The target is a cysteine-rich CPCC domain-containing protein from Bacillota, and the starting design is a 93-residue helical minibinder.

Target sequence: MGYRCLCCGYLTLPVPDREAIGYICPVCFWENDVFLKKYTHKSACNRSLTLQEGEKNFIKFGACQERLVQYVREPKEEEIPPYYS

Starting design: NEKIKAVLEEMKNDPEFKKRAEKLIEALEKGDIKEMILIAANSKFQAAFLRKLQEEDPKALEELMELKEKLYASMDDEEYDKFIAANVEAQNQ

Structure prediction before any mutation:
């Protein structure tokens, strides 16, 4: 059972996001940043993207950074929250 | 770094983590930050190690994360992309 990634919303995290220090979501490639204080603050470990920008990029390109789209994978069935379908 | 090594030494007491903790101590002593990140990337190990470090010395964790951020900043786009992909692969091992 996975926990919700803050960027793409799929249940890919092995522990809750507050505890998932440095874990990279395999679906959107957002690196979980427990020190990020606001949705609109820049995340240094994510090439200075904000979480808001990462979410928009995922919707538009399929990854939090366009260049990383070639590395992502589709979410597994168990990673899809019931609400998303 | 002294606290980071102490946490890793403590983790050697758990047979599940012993081998990885030993490898990570070696990488720490060489100063090989890329290798450290990839060894630590295993999802169970990463959660245990970074949580324990945060509990015992949150400033040391913050400094470790800043070091990683500086490493990322030193990489060009191709190097960064390949490293991130390698990190995700290592998370499953």
């Amino acid at each position: 059972m996975g926990y919700r990634c803050l960027c793409c919303g799929y249940l890919t995290l092995p522990v809750p996001d507050r505890e998932a220090i440095g874990y990279i979501c395999p679906v959107c490639f957002w690196e979980n940043d427990v020190f990020l204080k606001k949705y609109t603050h820049k995340s240094a470990c994510n090439r200075s993207l904000t979480l808001q920008e990462g979410e928009k990029n995922f919707i538009k390109f399929g990854a939090c950074q366009e260049r990383l789209v070639q590395y992502v994978r589709e979410p597994k069935e168990e990673e899809i929250p019931p609400y998303y379908s | 770094n002294e606290k980071i090594k102490a946490v890793l030494e403590e983790m050697k007491n758990d047979p599940e983590f012993k081998k990885r903790a030993e490898k990570l101590i070696e990488a720490l002593e060489k100063g090989d930050i890329k290798e450290m990140i990839l060894i630590a990337a295993n999802s169970k190990f990463q959660a245990a190690f970074l949580r324990k470090l945060q509990e015992e010395d949150p400033k040391a964790l913050e400094e470790l994360m800043e070091l990683k951020e500086k490493l990322y900043a030193s990489m060009d786009d191709e190097e960064y992309d390949k490293f991130i992909a390698a990190n995700v692969e290592a998370q499953n091992q």

Three binder helices carry the modelled interface. Helix 4 lies along the target's P14, E19 and I21, with the side chain of Q46 hydrogen-bonded to the backbone of I21 and G22, and R51 in a salt bridge with E19. Helix 5 sets L61 and M65 against target I21 and F35, while K68 and Y72 reach target E31. Helix 6 combines acidic residues, D77 and D81, facing target R47 and R67 with a nonpolar stretch, I84 and V88, on target I24 and F29. All structures here are modelled, and the effect of each sequence change is inferred from how a structure prediction model scores the interface; nothing is measured.

## Variant 1: Q46M + Y80Q + D81N

The first variant changes one residue in helix 4 and two in helix 6. It is inferior to the starting design by the score. Q46 gives up its hydrogen bonds to the backbone of target I21 and G22, and M46 rests on target Y23 instead. Q80 trades hydrogen bonds to target C45 and Q65 for new ones to R47 and R67. N81 keeps a hydrogen bond to target R67 but, being neutral, no longer forms a salt bridge. Lost charge pairing and lost backbone hydrogen bonds probably both matter, though the three substitutions cannot be separated.

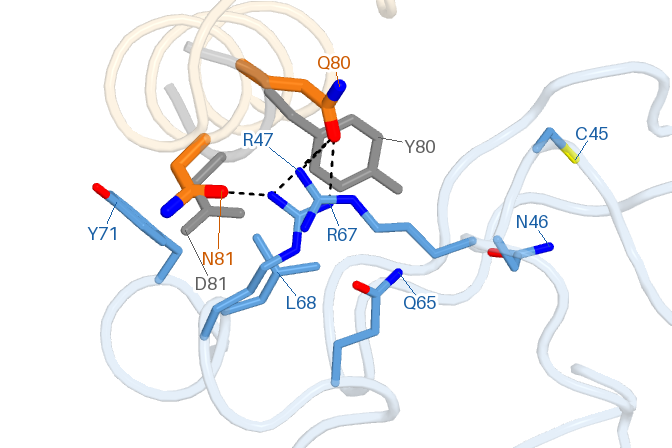
Close-up of Y80Q + D81N, with the old side chains in gray, the new ones in orange and target residues C45, N46, R47, Q65, R67, L68 and Y71 in blue. Each close-up shows one of several predicted models, with close polar atoms joined by dashes; the text follows the consensus of the predictions, so the two can differ.

## Variant 2: D76S

This single substitution sits in the loop between helices 5 and 6. The prediction puts it level with the starting design, which remains the best design so far. Residue 76 meets target R47 through its own backbone, and that hydrogen bond persists with serine. The side chain therefore seems to contribute little here.

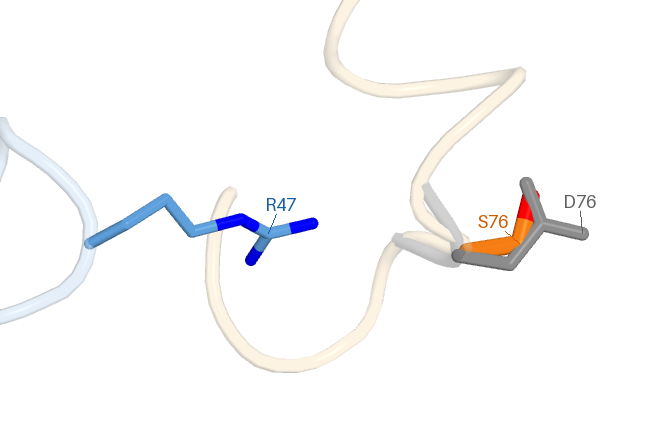
Close-up of D76S near target residue R47.

## Variant 3: E69P + A85M + Q91F

One substitution falls in helix 5 and two in helix 6. Together they are expected to hurt badly. P69 keeps contact with target A44 but not C45. M85 still touches target Y71 and adds F29. F91 lies against target G22 and Y23, without the hydrogen bond that Q91 makes to the backbone of I24. Hydrogen bonds from Q46 and the R51 salt bridge with target E19 also disappear. Proline is a poor fit within a helix, which may explain part of the broad loss, but no substitution can be blamed alone.

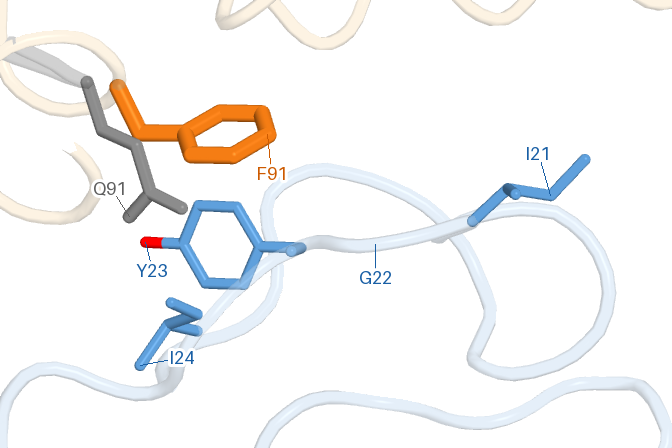
Close-up of Q91F with target residues I21, G22, Y23 and I24.

## Variant 4: A47V

Residue 47 lies in helix 4, facing the target's P14 and V15 loop. The single substitution A47V comes out ahead in the prediction and becomes the best design so far. Alanine only just reaches target V15, whereas valine rests firmly against it. The likely reason is size: a larger nonpolar side chain covers more of a nonpolar neighbor.

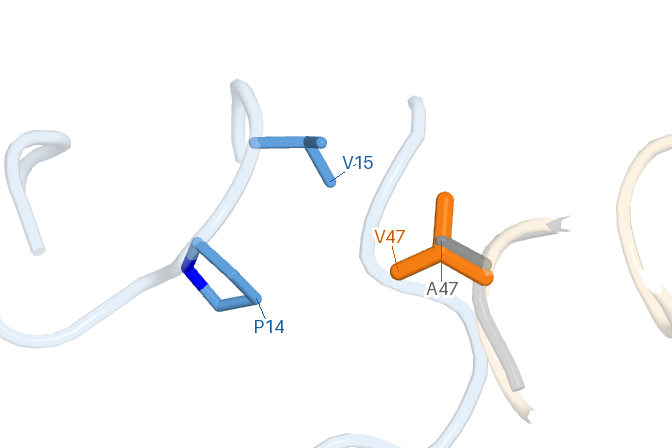
Close-up of A47V with target residues P14 and V15.

## Variant 5: I33V + Q54K + E55Q

These substitutions are added to A47V, one in helix 3 and two in helix 4. The combination is superior by the score, so all three are carried forward. Only residue 54 touches the target, and its contact with I21 actually loosens, with K54 hovering near R18 and I21. Residues 33 and 55 have no lasting target contact before or after. The contacts do not explain the gain.

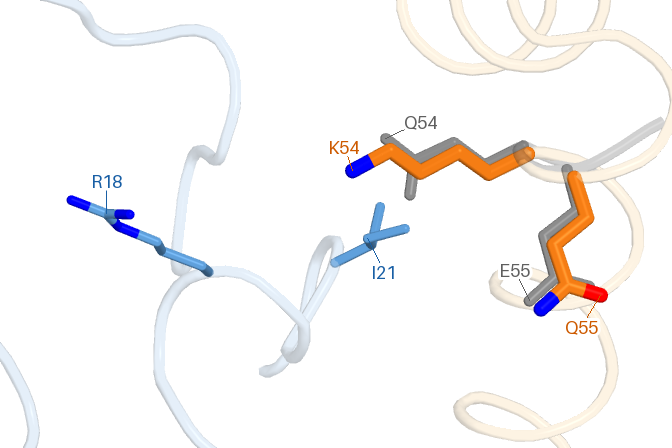
Close-up of Q54K + E55Q with target residues R18 and I21.

## Variant 6: Q46M + K54H + D81T

Two substitutions are in helix 4 and one is in helix 6. The variant falls behind the best design so far. M46 touches target G22 and Y23 but drops the hydrogen bond to the backbone of I21. H54 loses the faint contacts of K54. T81 sits on target L68 and Y71, while the salt bridge between D81 and target R67 is gone. An uncharged side chain cannot replace that charge pairing, a plausible part of the cost.

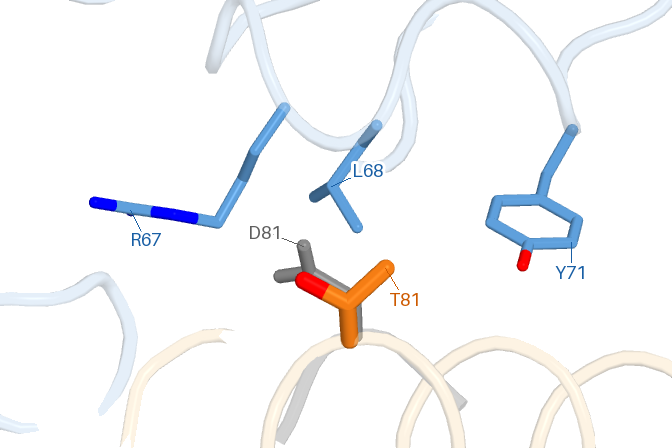
Close-up of D81T with target residues R67, L68 and Y71.

## Variant 7: E62Y + M75A + D77Y

The substitutions span helix 5, the following loop and the start of helix 6. They are computed to be strongly unfavorable. E62 lies against target F35, but Y62 makes no lasting contact. The backbone hydrogen bond from residue 75 to target R47 vanishes. Y77 still touches target R47 and R67, without the salt bridges D77 makes to both. Losing a negative charge between two arginines is a likely contributor.

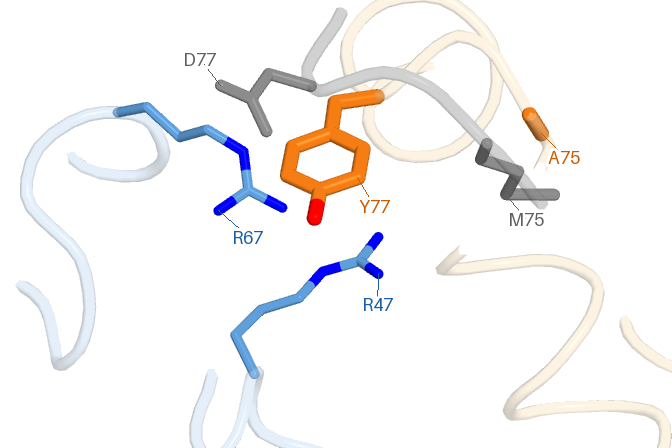
Close-up of M75A + D77Y with target residues R47 and R67.

## Variant 8: K19E

Residue 19 is in helix 2, away from the target. Reversing its charge leaves the prediction essentially unchanged, and the best design so far stands. Neither lysine nor glutamate makes a lasting target contact, which fits the flat result.

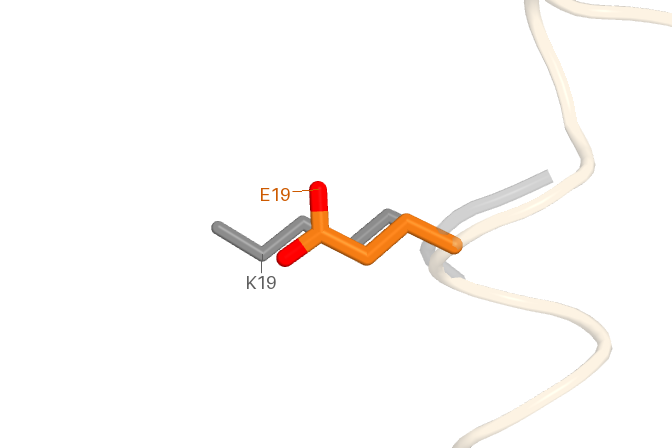
Close-up of K19E, with no target residue close enough to be drawn.

## Variant 9: Y72R + D77L + Y80F

One substitution is in helix 5 and two are in helix 6. The predicted result is much worse than the best design so far. R72 forms a salt bridge with target E31 and a hydrogen bond to the backbone of C45, yet it also places a positive charge near target R47. L77 touches target R47 and R67 but cannot pair with their charges. F80 lacks the hydroxyl of Y80, and the hydrogen bond to target Q65 goes with it. Poorer charge matching around the arginines probably outweighs the new contacts.

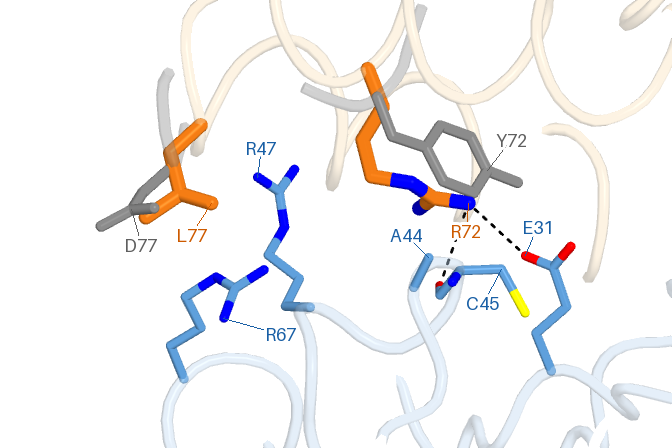
Close-up of Y72R + D77L with target residues E31, A44, C45, R47 and R67.

## Variant 10: K68I + K70E + L71V

All three substitutions lie in helix 5. The variant is inferior by the score. K68 forms a salt bridge with target E31; I68 has no charge to offer and makes no lasting contact. Residues 70 and 71 do not touch the target in either version. The lost salt bridge is the clearest explanation, although E69 also shifts, leaving target C45 and nearing the like-charged D33.

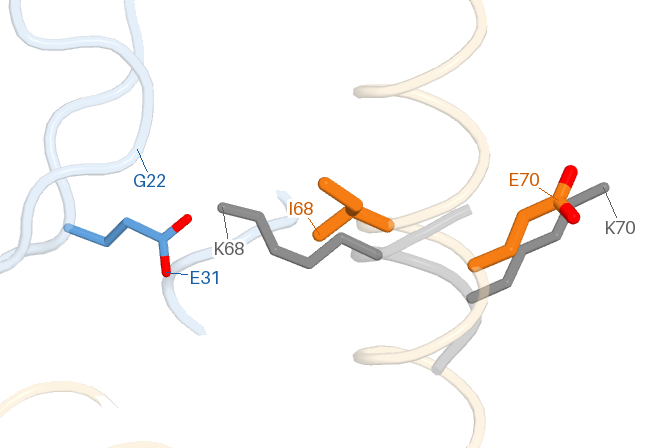
Close-up of K68I + K70E with target residues G22 and E31.

## Variant 11: K54Y + M65Y + I84M

Helices 4, 5 and 6 each take one substitution. The combination is expected to hurt. Yet Y65 keeps target I21 and F35 and gains a hydrogen bond to the backbone of G22, while M84 retains I84's contacts with target I24 and F29. Elsewhere, D77 loses its salt bridge with target R67 and E69 leaves C45. The direct contacts offer no clear reason; the bulkier tyrosines may disturb the surrounding fit.

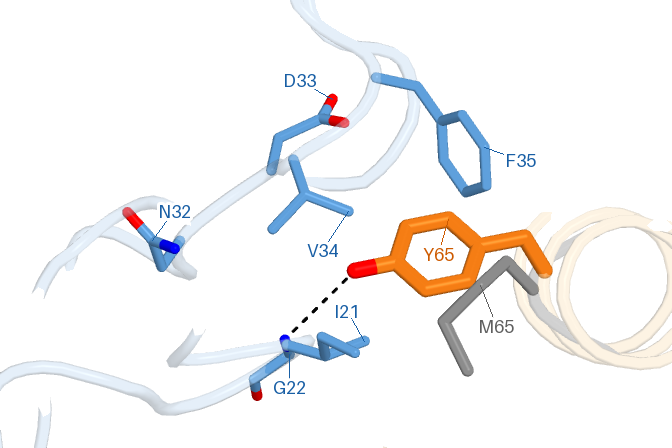
Close-up of M65Y with target residues I21, G22, N32, D33, V34 and F35.

## Variant 12: L61W + D77W + D81W

Three tryptophans enter, one in helix 5 and two in helix 6. The variant trails the best design so far by a wide margin. W61 keeps target I21 and F35 and adds V34. W77 touches target R47, and W81 touches R67 and L68, but neither can form the salt bridges of the aspartates they replace. Removing two negative charges beside target arginines likely costs more than added aromatic surface returns.

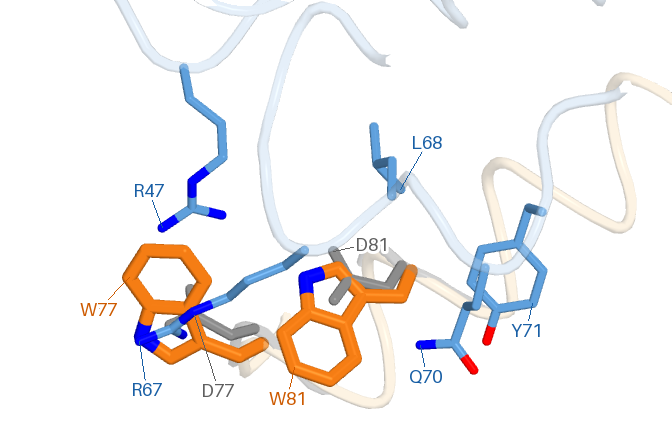
Close-up of D77W + D81W with target residues R47, R67, L68, Q70 and Y71.

## Variant 13: E62Y + V88A + Q91M

One substitution is in helix 5 and two are near the end of helix 6. By the score, the drop is large. Y62 stays against target F35 this time. A88 still meets target I24 and F29 but no longer P26. M91 lies on target Y23 and I24, without Q91's hydrogen bond to the backbone of I24. Smaller nonpolar cover at 88 and lost polar pairing at 91 are both plausible causes.

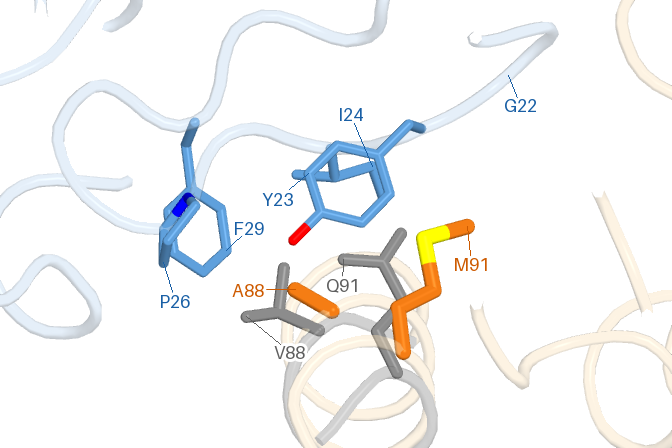
Close-up of V88A + Q91M with target residues G22, Y23, I24, P26 and F29.

## Variant 14: D77N + A85V + Q91W

All three substitutions are in helix 6. They are computed to be far less favorable than the best design so far. N77 hydrogen-bonds to target R47 and R67 but, lacking charge, forms no salt bridge. V85 keeps A85's contact with target Y71. W91 loses the target altogether, including the hydrogen bond to the backbone of I24. Both the missing charge and the displaced residue 91 may contribute.

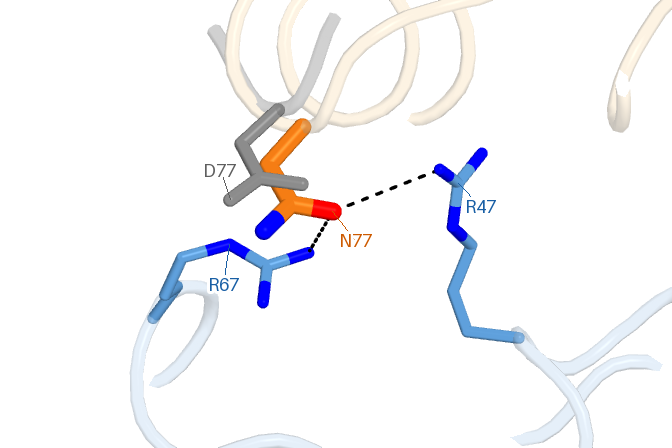
Close-up of D77N with target residues R47 and R67.

## Variant 15: L50E + E62M + D77H

Helices 4, 5 and 6 each change once. The prediction is sharply worse. E50 remains beside target I21, but a charged group suits that nonpolar neighbor poorly. M62 still covers target F35. H77 touches target R67 without either salt bridge of D77, and L61 loses both target I21 and F35. A charge added at 50 and one removed at 77 are likely, but unseparated, causes.

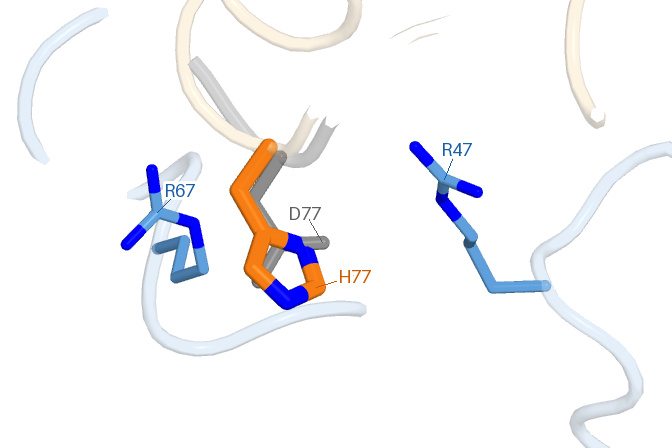
Close-up of D77H with target residues R47 and R67.

## Variant 16: S43K + E62K + N87V

Again helices 4, 5 and 6 each take one substitution. This combination is expected to help, and all three are carried into the best design so far. K43 rests against target P14 and Y23, which S43 only grazes. K62 retains E62's contact with target F35, and V87 retains N87's contact with I24. Longer reach at 43 and a nonpolar match at 87 are reasonable explanations, but the individual shares are unknown.

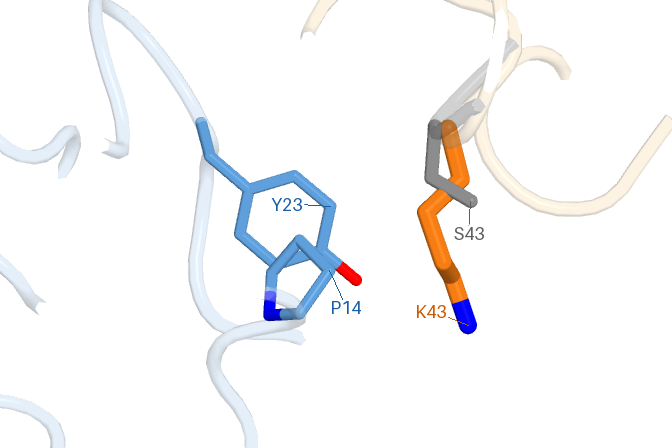
Close-up of S43K with target residues P14 and Y23.

## Variant 17: L61A + E69H + V87N

Two substitutions are in helix 5, and the third returns residue 87 to asparagine. The variant comes out far behind. A61 only grazes target F35 and loses I21. H69 keeps target A44 but not C45, and N87 still touches I24. Backbone hydrogen bonds from Y72 and M75 to target R47 also go. The small alanine probably leaves nonpolar surface uncovered, though its share is not isolated.

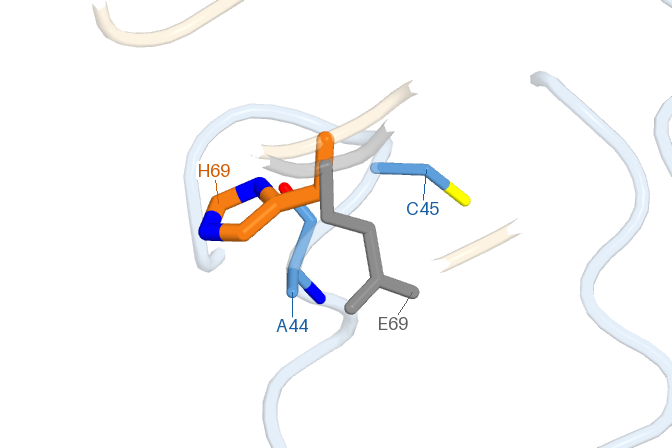
Close-up of E69H with target residues A44 and C45.

## The final design and what the target wants

The overall best is the design from variant 16, carrying I33V + S43K + A47V + Q54K + E55Q + E62K + N87V. It is predicted to be far superior to the starting design, with a confidently modelled interface.

Final design: NEKIKAVLEEMKNDPEFKKRAEKLIEALEKGDVKEMILIAANKKFQVAFLRKLKQEDPKALKELMELKEKLYASMDDEEYDKFIAAVVEAQNQ

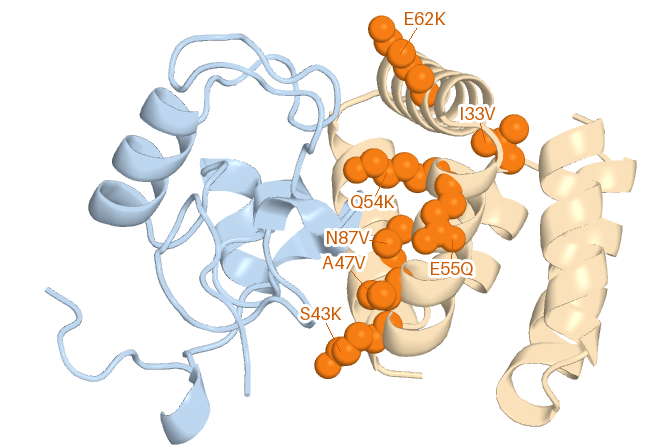
The whole final complex, with the target in pale blue, the binder in pale orange and the side chains that differ from the start as orange spheres.

The predictions favor a binder that matches this target's charges and covers its nonpolar patches. Target R47 and R67 call for acidic side chains at 77 and 81. Every replacement tried there, whether neutral polar, aromatic or aliphatic, belongs to a losing combination, and even asparagine at 77, which keeps hydrogen bonds, does not rescue its variant. Target E31 favors lysine at 68, with tyrosine at 72.

Helix 4 benefits from valine at 47, the one gain isolated to a single substitution. Leucine at 50 and 61 suits target I21, with 61 also covering F35; both smaller and larger replacements at 61 appear in much weaker variants. I84 and V88 cover target I24 and F29, and valine at 87 appears to suit I24 as well.

Polar side chains still matter at the edges. Glutamine at 46 and 91 hydrogen-bonds to the target backbone, and every variant replacing either one falls behind. Lysine at 43, 54 and 62 arrives only in winning groups, so its value at each position remains provisional.

What to avoid, then, is giving up charge pairing for bulk, placing charge against target I21, or putting proline within helix 5. Most of these warnings come from combined substitutions, so they are best read as likely preferences, not isolated effects.